# Reshaping a minibinder against YjbR

The starting design was a helical minibinder of 74 residues, set against the strands and neighbouring loops of the YjbR protein from Actinomycetes.

Target sequence: MATSAHVRTIALGLPETEERTTWNQPTFRVQGKIFCWLTEDGAAAGVKVNKAERTELIAADPEKFFHTEHDTRYNVVQIRLDRIDQDELAELVRDAWQATAPARLRSSLEQ

Starting binder: MIELTDEQLIEMARAAISEMSPSEREYYVKNPILAVVGFDDGEYSVDDLSGEQTERREEVYYQVLKEFYEEDQQ

Predicted starting complex, target first:
């Protein structure tokens, strides 16, 4: 089981990542671009993910991953934090960062 | 990186938001992070913008979204 504190720790450990509160929700940004955020109550996190992978995640574990009726066309998935372990959460947050970060930063992380 | 004017940012926002139903606009007004993060699944990517322009685009996008939502309420 993970918490919003785990999301924060994972995201802020990534290169050039900062936390910004945007419209009352914590967002995590690399070069100003959001790749991860927390819901206001801290019960869920959103991450960037391509649509094919989102579909696979939700199909495999719908109690852990979800989207709302209006965001089916967008590259995001929401995660129920109390349903995911910390290692899987870290992998997803890292993947979202890699999908968002400029190429020069992605190279540094591969080491 | 490309530099876009406020007018260009407004036109991009209007194009995307005009395609939404009133129900979609209400949802995104209430969930603005989803609106701005999801917007970049089109021809123009947020990766093409600087960090400062990305933040300006987010502000502009939400302003335009609220205008459409308010019109829907009337």
């Amino acid at each position: 089981m993970a918490t919003s504190a785990h999301v924060r720790t994972i995201a802020l450990g990534l290169p050039e990542t900062e936390e910004r509160t945007t419209w009352n929700q914590p967002t995590f940004r690399v070069q100003g671009k959001i790749f991860c955020w927390l819901t206001e109550d801290g019960a869920a996190a959103g991450v960037k993910v391509n649509k094919a992978e989102r579909t696979e995640l939700i199909a495999a574990d719908p109690e852990k991953f979800f989207h709302t009726e209006h965001d089916t066309r967008y590259n995001v998935v929401q995660i129920r934090l109390d349903r995911i372990d910390q290692d899987e959460l870290a992998e997803l947050v890292r993947d979202a960062w890699q999908a968002t970060a400029p190429a020069r930063l992605r190279s540094s992380l591969e080491q | 990186m490309i530099e876009l004017t406020d007018e260009q940012l407004i036109e991009m926002a209007r194009a995307a938001i005009s395609e939404m139903s009133p129900s979609e606009r209400e949802y995104y007004v209430k969930n603005p992070i989803l609106a701005v993060v999801g917007f970049d699944d089109g021809e123009y990517s947020v990766d093409d913008l600087s960090g400062e322009q990305t933040e300006r685009r987010e502000e502009v996008y939400y302003q335009v979204l609220k205008e459409f939502y308010e019109e829907d309420q009337q």

All structures and binding outcomes here were predicted by computer, not measured, with designs ranked by a model's interface score.

The binder's third helix lay at the centre, where Pro32, Ile33, Leu34, Val36 and Val37 covered a largely hydrophobic target patch around Trp23, Ile34, Trp37 and Val76. On one flank, the second helix set Tyr27 and Tyr28 against target His70. On the other, the fourth helix paired Glu55 and Glu58 with target Arg20 and Arg29, respectively, and rested Tyr62 on target Trp23. Each round made swaps in the binder that was then the running best.

## Round 1: positions 34 and 46

Glutamate in place of Leu34, with serine in place of Val46, was predicted to be harmless. Glu34 still lay against target Trp37 and added a hydrogen bond to target Gln78, while Ser46 made a backbone hydrogen bond to target Lys33. Binder Tyr27 lost its bond to target Thr68, perhaps offsetting these gains. Neither swap was kept.

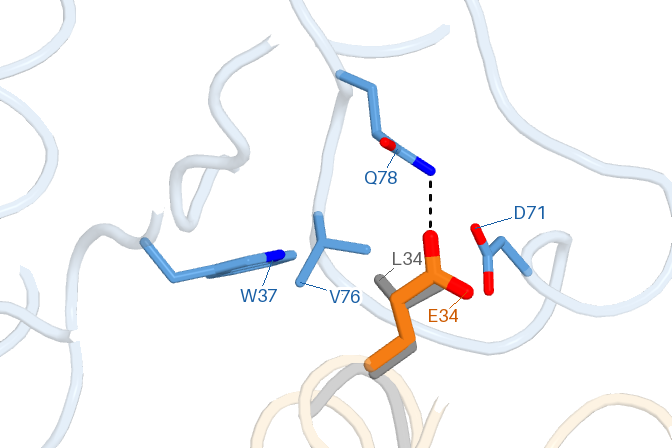
Glutamate (orange, new) in place of Leu34 (gray, old), with target Trp37, Asp71, Val76 and Gln78 in blue. In every panel, a dashed line is a polar contact in that particular model; the description keeps to bonds found in a majority of the models.

## Round 2: position 41

With glutamate in place of Asp41, the design ranked about the same. The aspartate had no steady partner, whereas the longer side chain hydrogen-bonded to target Asn75. Such bonds may only repay the cost of displacing water. The starting design remained the running best.

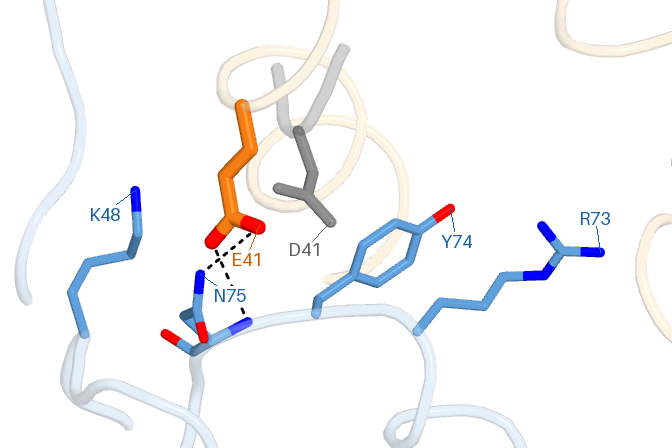
Glutamate in place of Asp41 near target Lys48 and Asn75, with the old binder overlaid on the new pose.

## Round 3: positions 28 and 39

Alanine in place of Tyr28 and methionine in place of Phe39 left the ranking essentially unchanged. Position 28 gave up its hydrogen bond and packing with target His70, and position 39 lost a glancing contact with target Tyr74. Binder Leu34 meanwhile reached target Tyr74 and Val76. The tyrosine thus seemed dispensable, though the swaps were not retained.

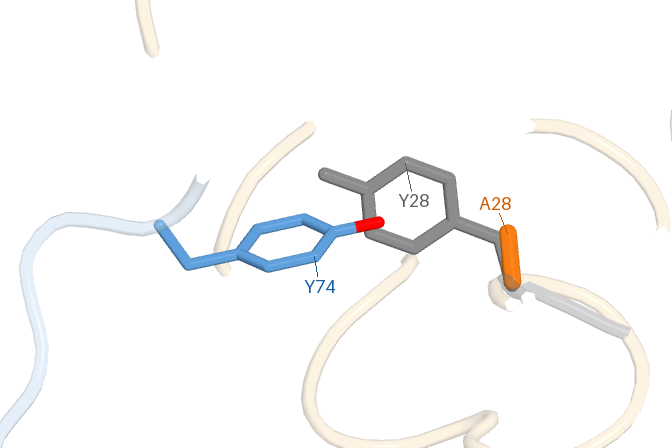
Alanine in place of Tyr28 near target Tyr74, with the old binder overlaid on the new pose.

## Round 4: position 55

With methionine in place of Glu55, the design was predicted to bind more tightly. A salt bridge to target Arg20 gave way to packing against both Arg20 and Arg29. Arginine offers a hydrocarbon stem and a flat face as well as a charge, and flexible, nonpolar methionine probably suited those surfaces. This design became the running best.

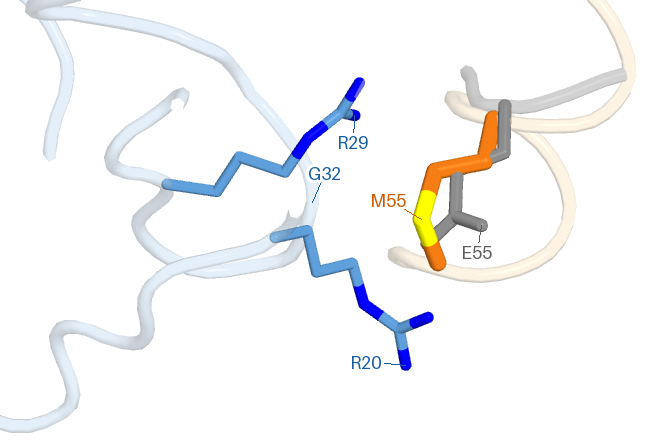
Methionine in place of Glu55, with target Arg20, Arg29 and Gly32.

## Round 5: positions 17 and 33

Valines in place of Ile17 and Ile33 scored below the running best and were dropped. Position 17 had no stable target contact either way. Val33 exchanged target Trp23 for Thr27, and binder Val46 lost its contacts with target Gln31, Lys33 and Pro102. Poorer coverage of the tryptophan may have mattered, but neither swap was tested alone.

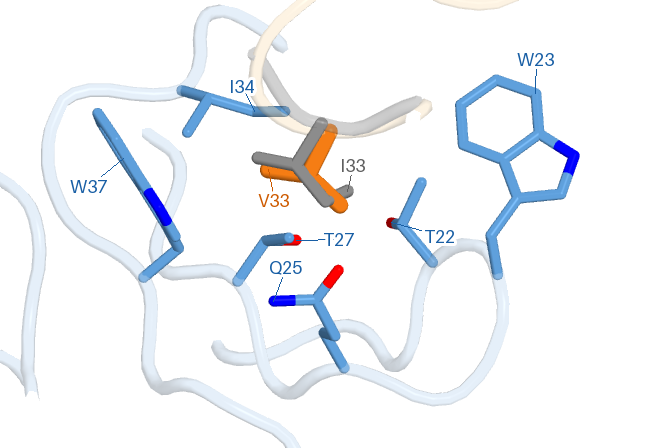
Valine in place of Ile33, with target Trp23, Thr27 and Trp37.

## Round 6: positions 34 and 55

Valine in place of Leu34, together with glutamate in place of Met55, ranked lower. Val34 still touched target Trp37, while Glu55 traded methionine's packing for the old salt bridge to target Arg20. The result agreed with round 4, although valine may have contributed. The running best was unchanged.

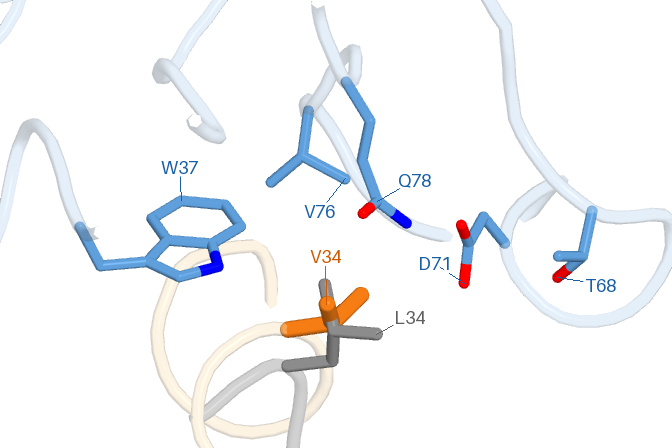
Valine in place of Leu34, with target Trp37, Asp71 and Val76.

## Round 7: position 24

Leucine in place of Glu24 scored about level with the running best. It exchanged a salt bridge to target Arg73 for contact with target His70, against which binder Tyr28 no longer packed. The trade appeared even, and Glu24 stayed.

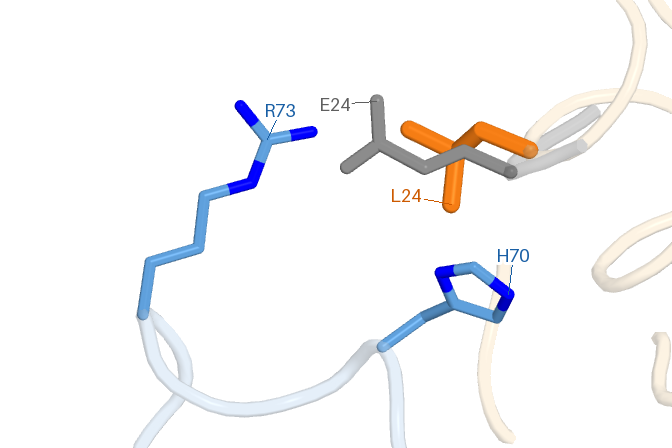
Leucine in place of Glu24, with target His70 and Arg73.

## Round 8: position 62

Histidine in place of Tyr62 was predicted to be harmful. It kept contact with target Trp23 and even added a hydrogen bond to it, but binder Asp40, Val46 and Asp47 lost contacts elsewhere. The larger tyrosine ring probably covered the tryptophan better, and it was retained.

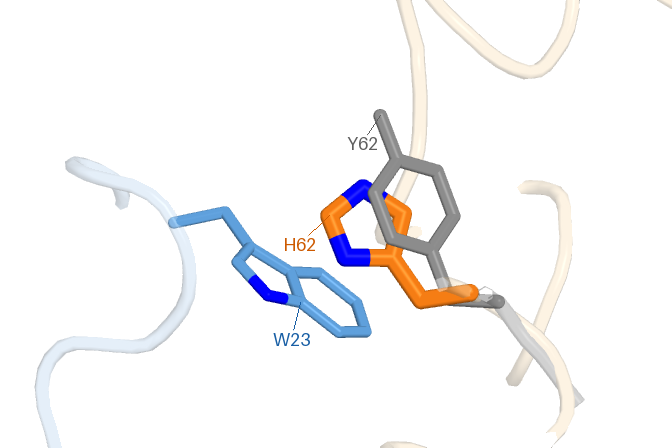
Histidine in place of Tyr62, beside target Trp23.

## Round 9: position 20

With arginine in place of Met20, the design was predicted to bind more weakly. The methionine, in a binder loop, had only grazed target Arg73 and Tyr74. Its replacement brought a positive charge close to that same arginine, making repulsion a likely cause. The swap was discarded.

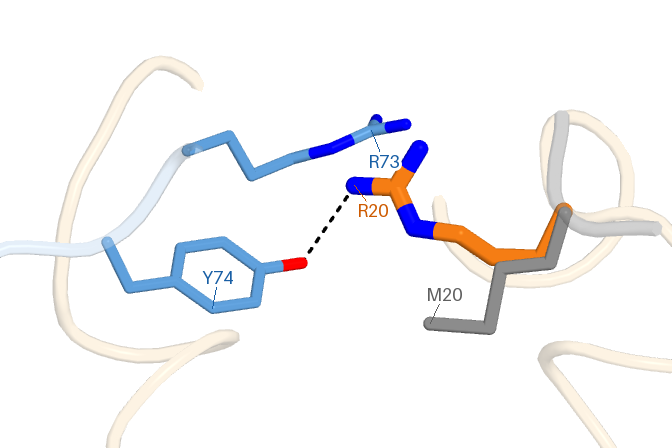
Arginine in place of Met20, with target Arg73 and Tyr74.

## Round 10: positions 32 and 34

Tyrosine in place of Pro32 and isoleucine in place of Leu34 ranked far lower. The proline had rested on target Trp23, whereas the tyrosine merely brushed target Gln25. Binder Ile34 still met target Trp37, but the pose shifted, and binder Val36 and Val37 parted from target Trp23 and Trp37, respectively. The bulky ring may not have fitted where compact proline had, though its effect was not isolated. Both swaps were dropped.

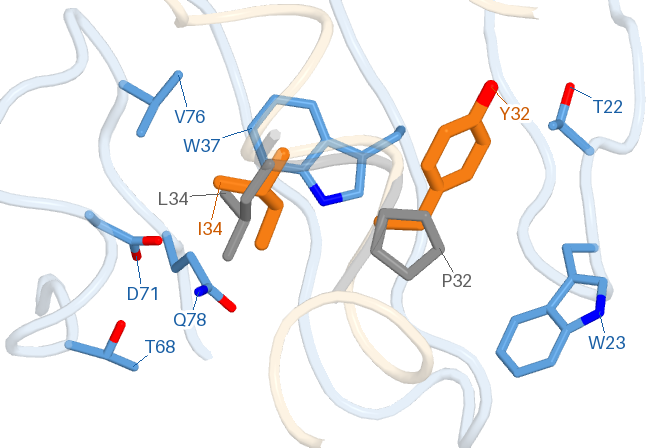
Tyrosine in place of Pro32 and isoleucine in place of Leu34, with target Trp23, Trp37 and Val76.

## Round 11: positions 34 and 41

Isoleucine in place of Leu34, now with glutamate in place of Asp41, was inferior by the score. Binder Ile34 met target Asp71 instead of Trp37, plausibly a poorer partner for a nonpolar side chain. Glu41 preserved the links to target Lys48 and Asn75 that aspartate made in the running best, but binder Asp40 and Val46 lost touch with target Lys33. The pair was set aside.

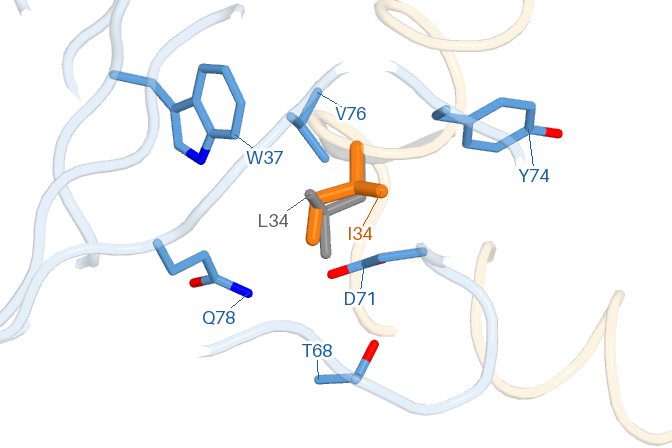
Isoleucine in place of Leu34, with target Trp37, Asp71 and Tyr74.

## Round 12: positions 28 and 34

Leucine in place of Tyr28, with isoleucine in place of Leu34, scored above the running best. Position 28 let go of target His70 and position 34 of target Trp37, and both new side chains lay against target Tyr74. Binder Glu24 and Tyr27 gained hydrogen bonds to target Tyr74 and Asp71, respectively.

Isoleucine had appeared in two lower-ranked designs, so its value may have depended on a smaller neighbour that let both residues gather around the target's ring. The swaps were carried forward together.

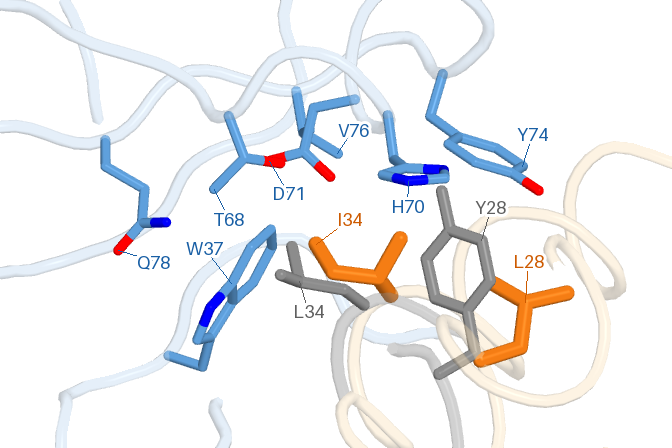
Leucine in place of Tyr28 and isoleucine in place of Leu34, with target Trp37, His70 and Tyr74.

## Round 13: positions 45 and 58

Alanine in place of Ser45 and glutamine in place of Glu58 were predicted to be helpful. Position 45 lost only a faint contact with target Lys33. Gln58 replaced the salt bridge to target Arg29 with a hydrogen bond and also bonded to the backbone of target Gly32, while binder Ile34 reached target Trp37. An amide can both donate and accept hydrogen bonds, which may explain the gain, although alanine's share was unknown. This design became the running best.

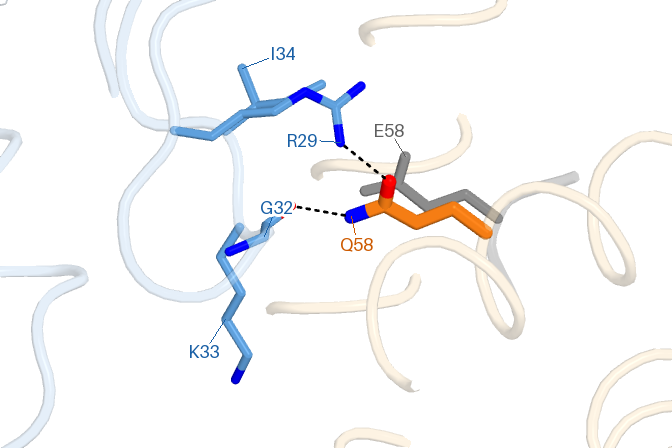
Glutamine in place of Glu58, with target Arg29 and Gly32.

## Round 14: positions 58 and 62

With leucines in place of Gln58 and Tyr62, the design was predicted to bind far more weakly. Leu58 could not hydrogen-bond to target Arg29 or Gly32, and Leu62 made no lasting contact with target Trp23. The fourth helix had apparently lost polar and aromatic anchoring at once. Neither swap was kept.

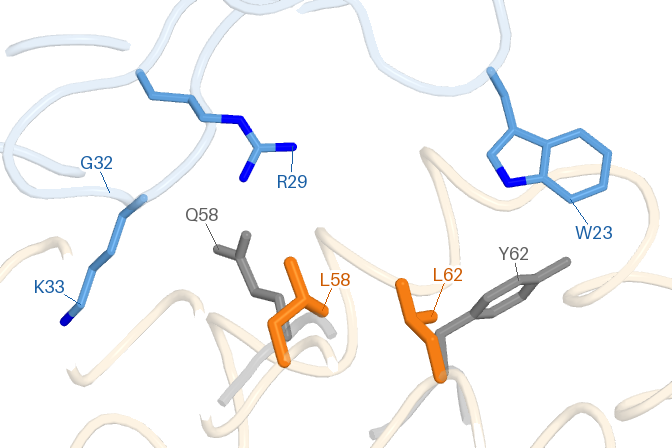
Leucines in place of Gln58 and Tyr62, with target Trp23, Arg29 and Gly32.

## Round 15: positions 28 and 58

Tyrosine in place of Leu28 and glutamate in place of Gln58 scored far below the running best. These reversions restored the hydrogen bond to the backbone of target His70 and the salt bridge to target Arg29. However, position 58 lost its bond to target Gly32, and binder Glu24 lost its bond to target Tyr74. The result was consistent with rounds 12 and 13 without separating the two swaps, and the running best stood.

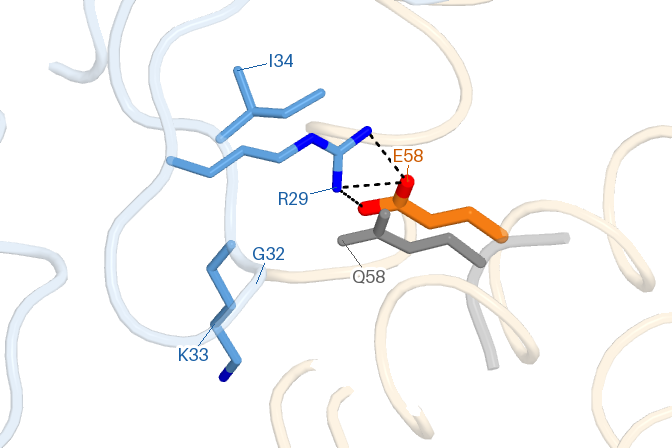
Glutamate in place of Gln58, with target Arg29 and Gly32.

## Round 16: positions 40 and 55

Glutamines in place of Asp40 and Met55 were far inferior by the score. Gln40 gained packing and a hydrogen bond to the backbone of target Ile34. Gln55 hydrogen-bonded to target Arg20 but no longer lay along Arg20 and Arg29. As in round 6, losing methionine's nonpolar contact was a plausible cause, though Gln40 may also have hurt. Both were rejected.

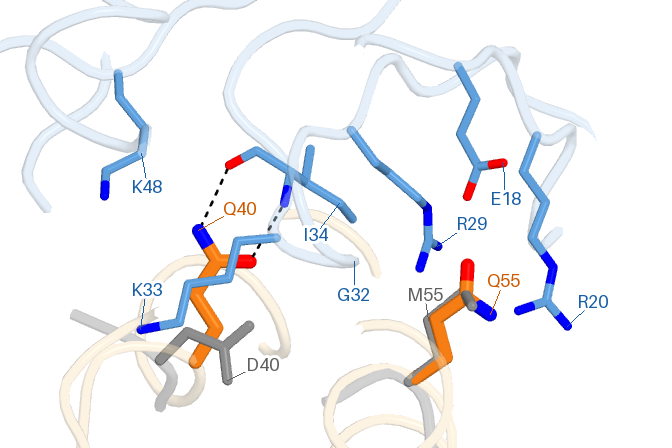
Glutamines in place of Asp40 and Met55, with target Arg20, Arg29, Lys33 and Ile34.

## The resulting design

The overall best came from round 13 and ranked far higher than the start. It carried the new residues Leu28, Ile34, Ala45, Met55 and Gln58, and its interface was predicted with confidence.

Final binder: MIELTDEQLIEMARAAISEMSPSEREYLVKNPIIAVVGFDDGEYAVDDLSGEQTMRRQEVYYQVLKEFYEEDQQ

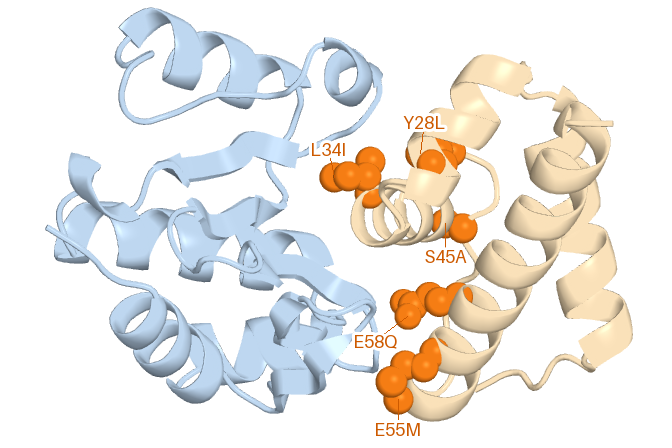
The final complex, with the target pale blue, the binder pale orange and side chains that differ from the start as orange spheres.

## What this target wants from a binder

At the centre, the predictions favored compact nonpolar side chains: binder Pro32, Ile33 and Val36 on target Trp23, and binder Val37 against target Ile34 and Lys48. Beside them, binder Leu28 and Ile34 were favored as an aliphatic pair around target Tyr74, with the isoleucine also reaching target Trp37 and Val76. Binder Glu24, Tyr27 and Asp41 supplied polar contacts around this core.

On the fourth helix, the predictions favored nonpolar Met55 along target Arg20 and Arg29, and the large ring of Tyr62 on target Trp23, each supported by a single swap. Paired swaps pointed to an amide at position 58, linking target Arg29 and Gly32.

The predictions disfavored a positive charge near target Arg73, polar residues at binder position 55 and smaller ones at 62. Less certainly, they disfavored bulk at binder position 32 and a shorter side chain at 33. An added hydrogen bond or salt bridge was no guarantee of a higher rank: opposite target Arg20 and Arg29, the best design had neutral side chains where the start had opposite charges.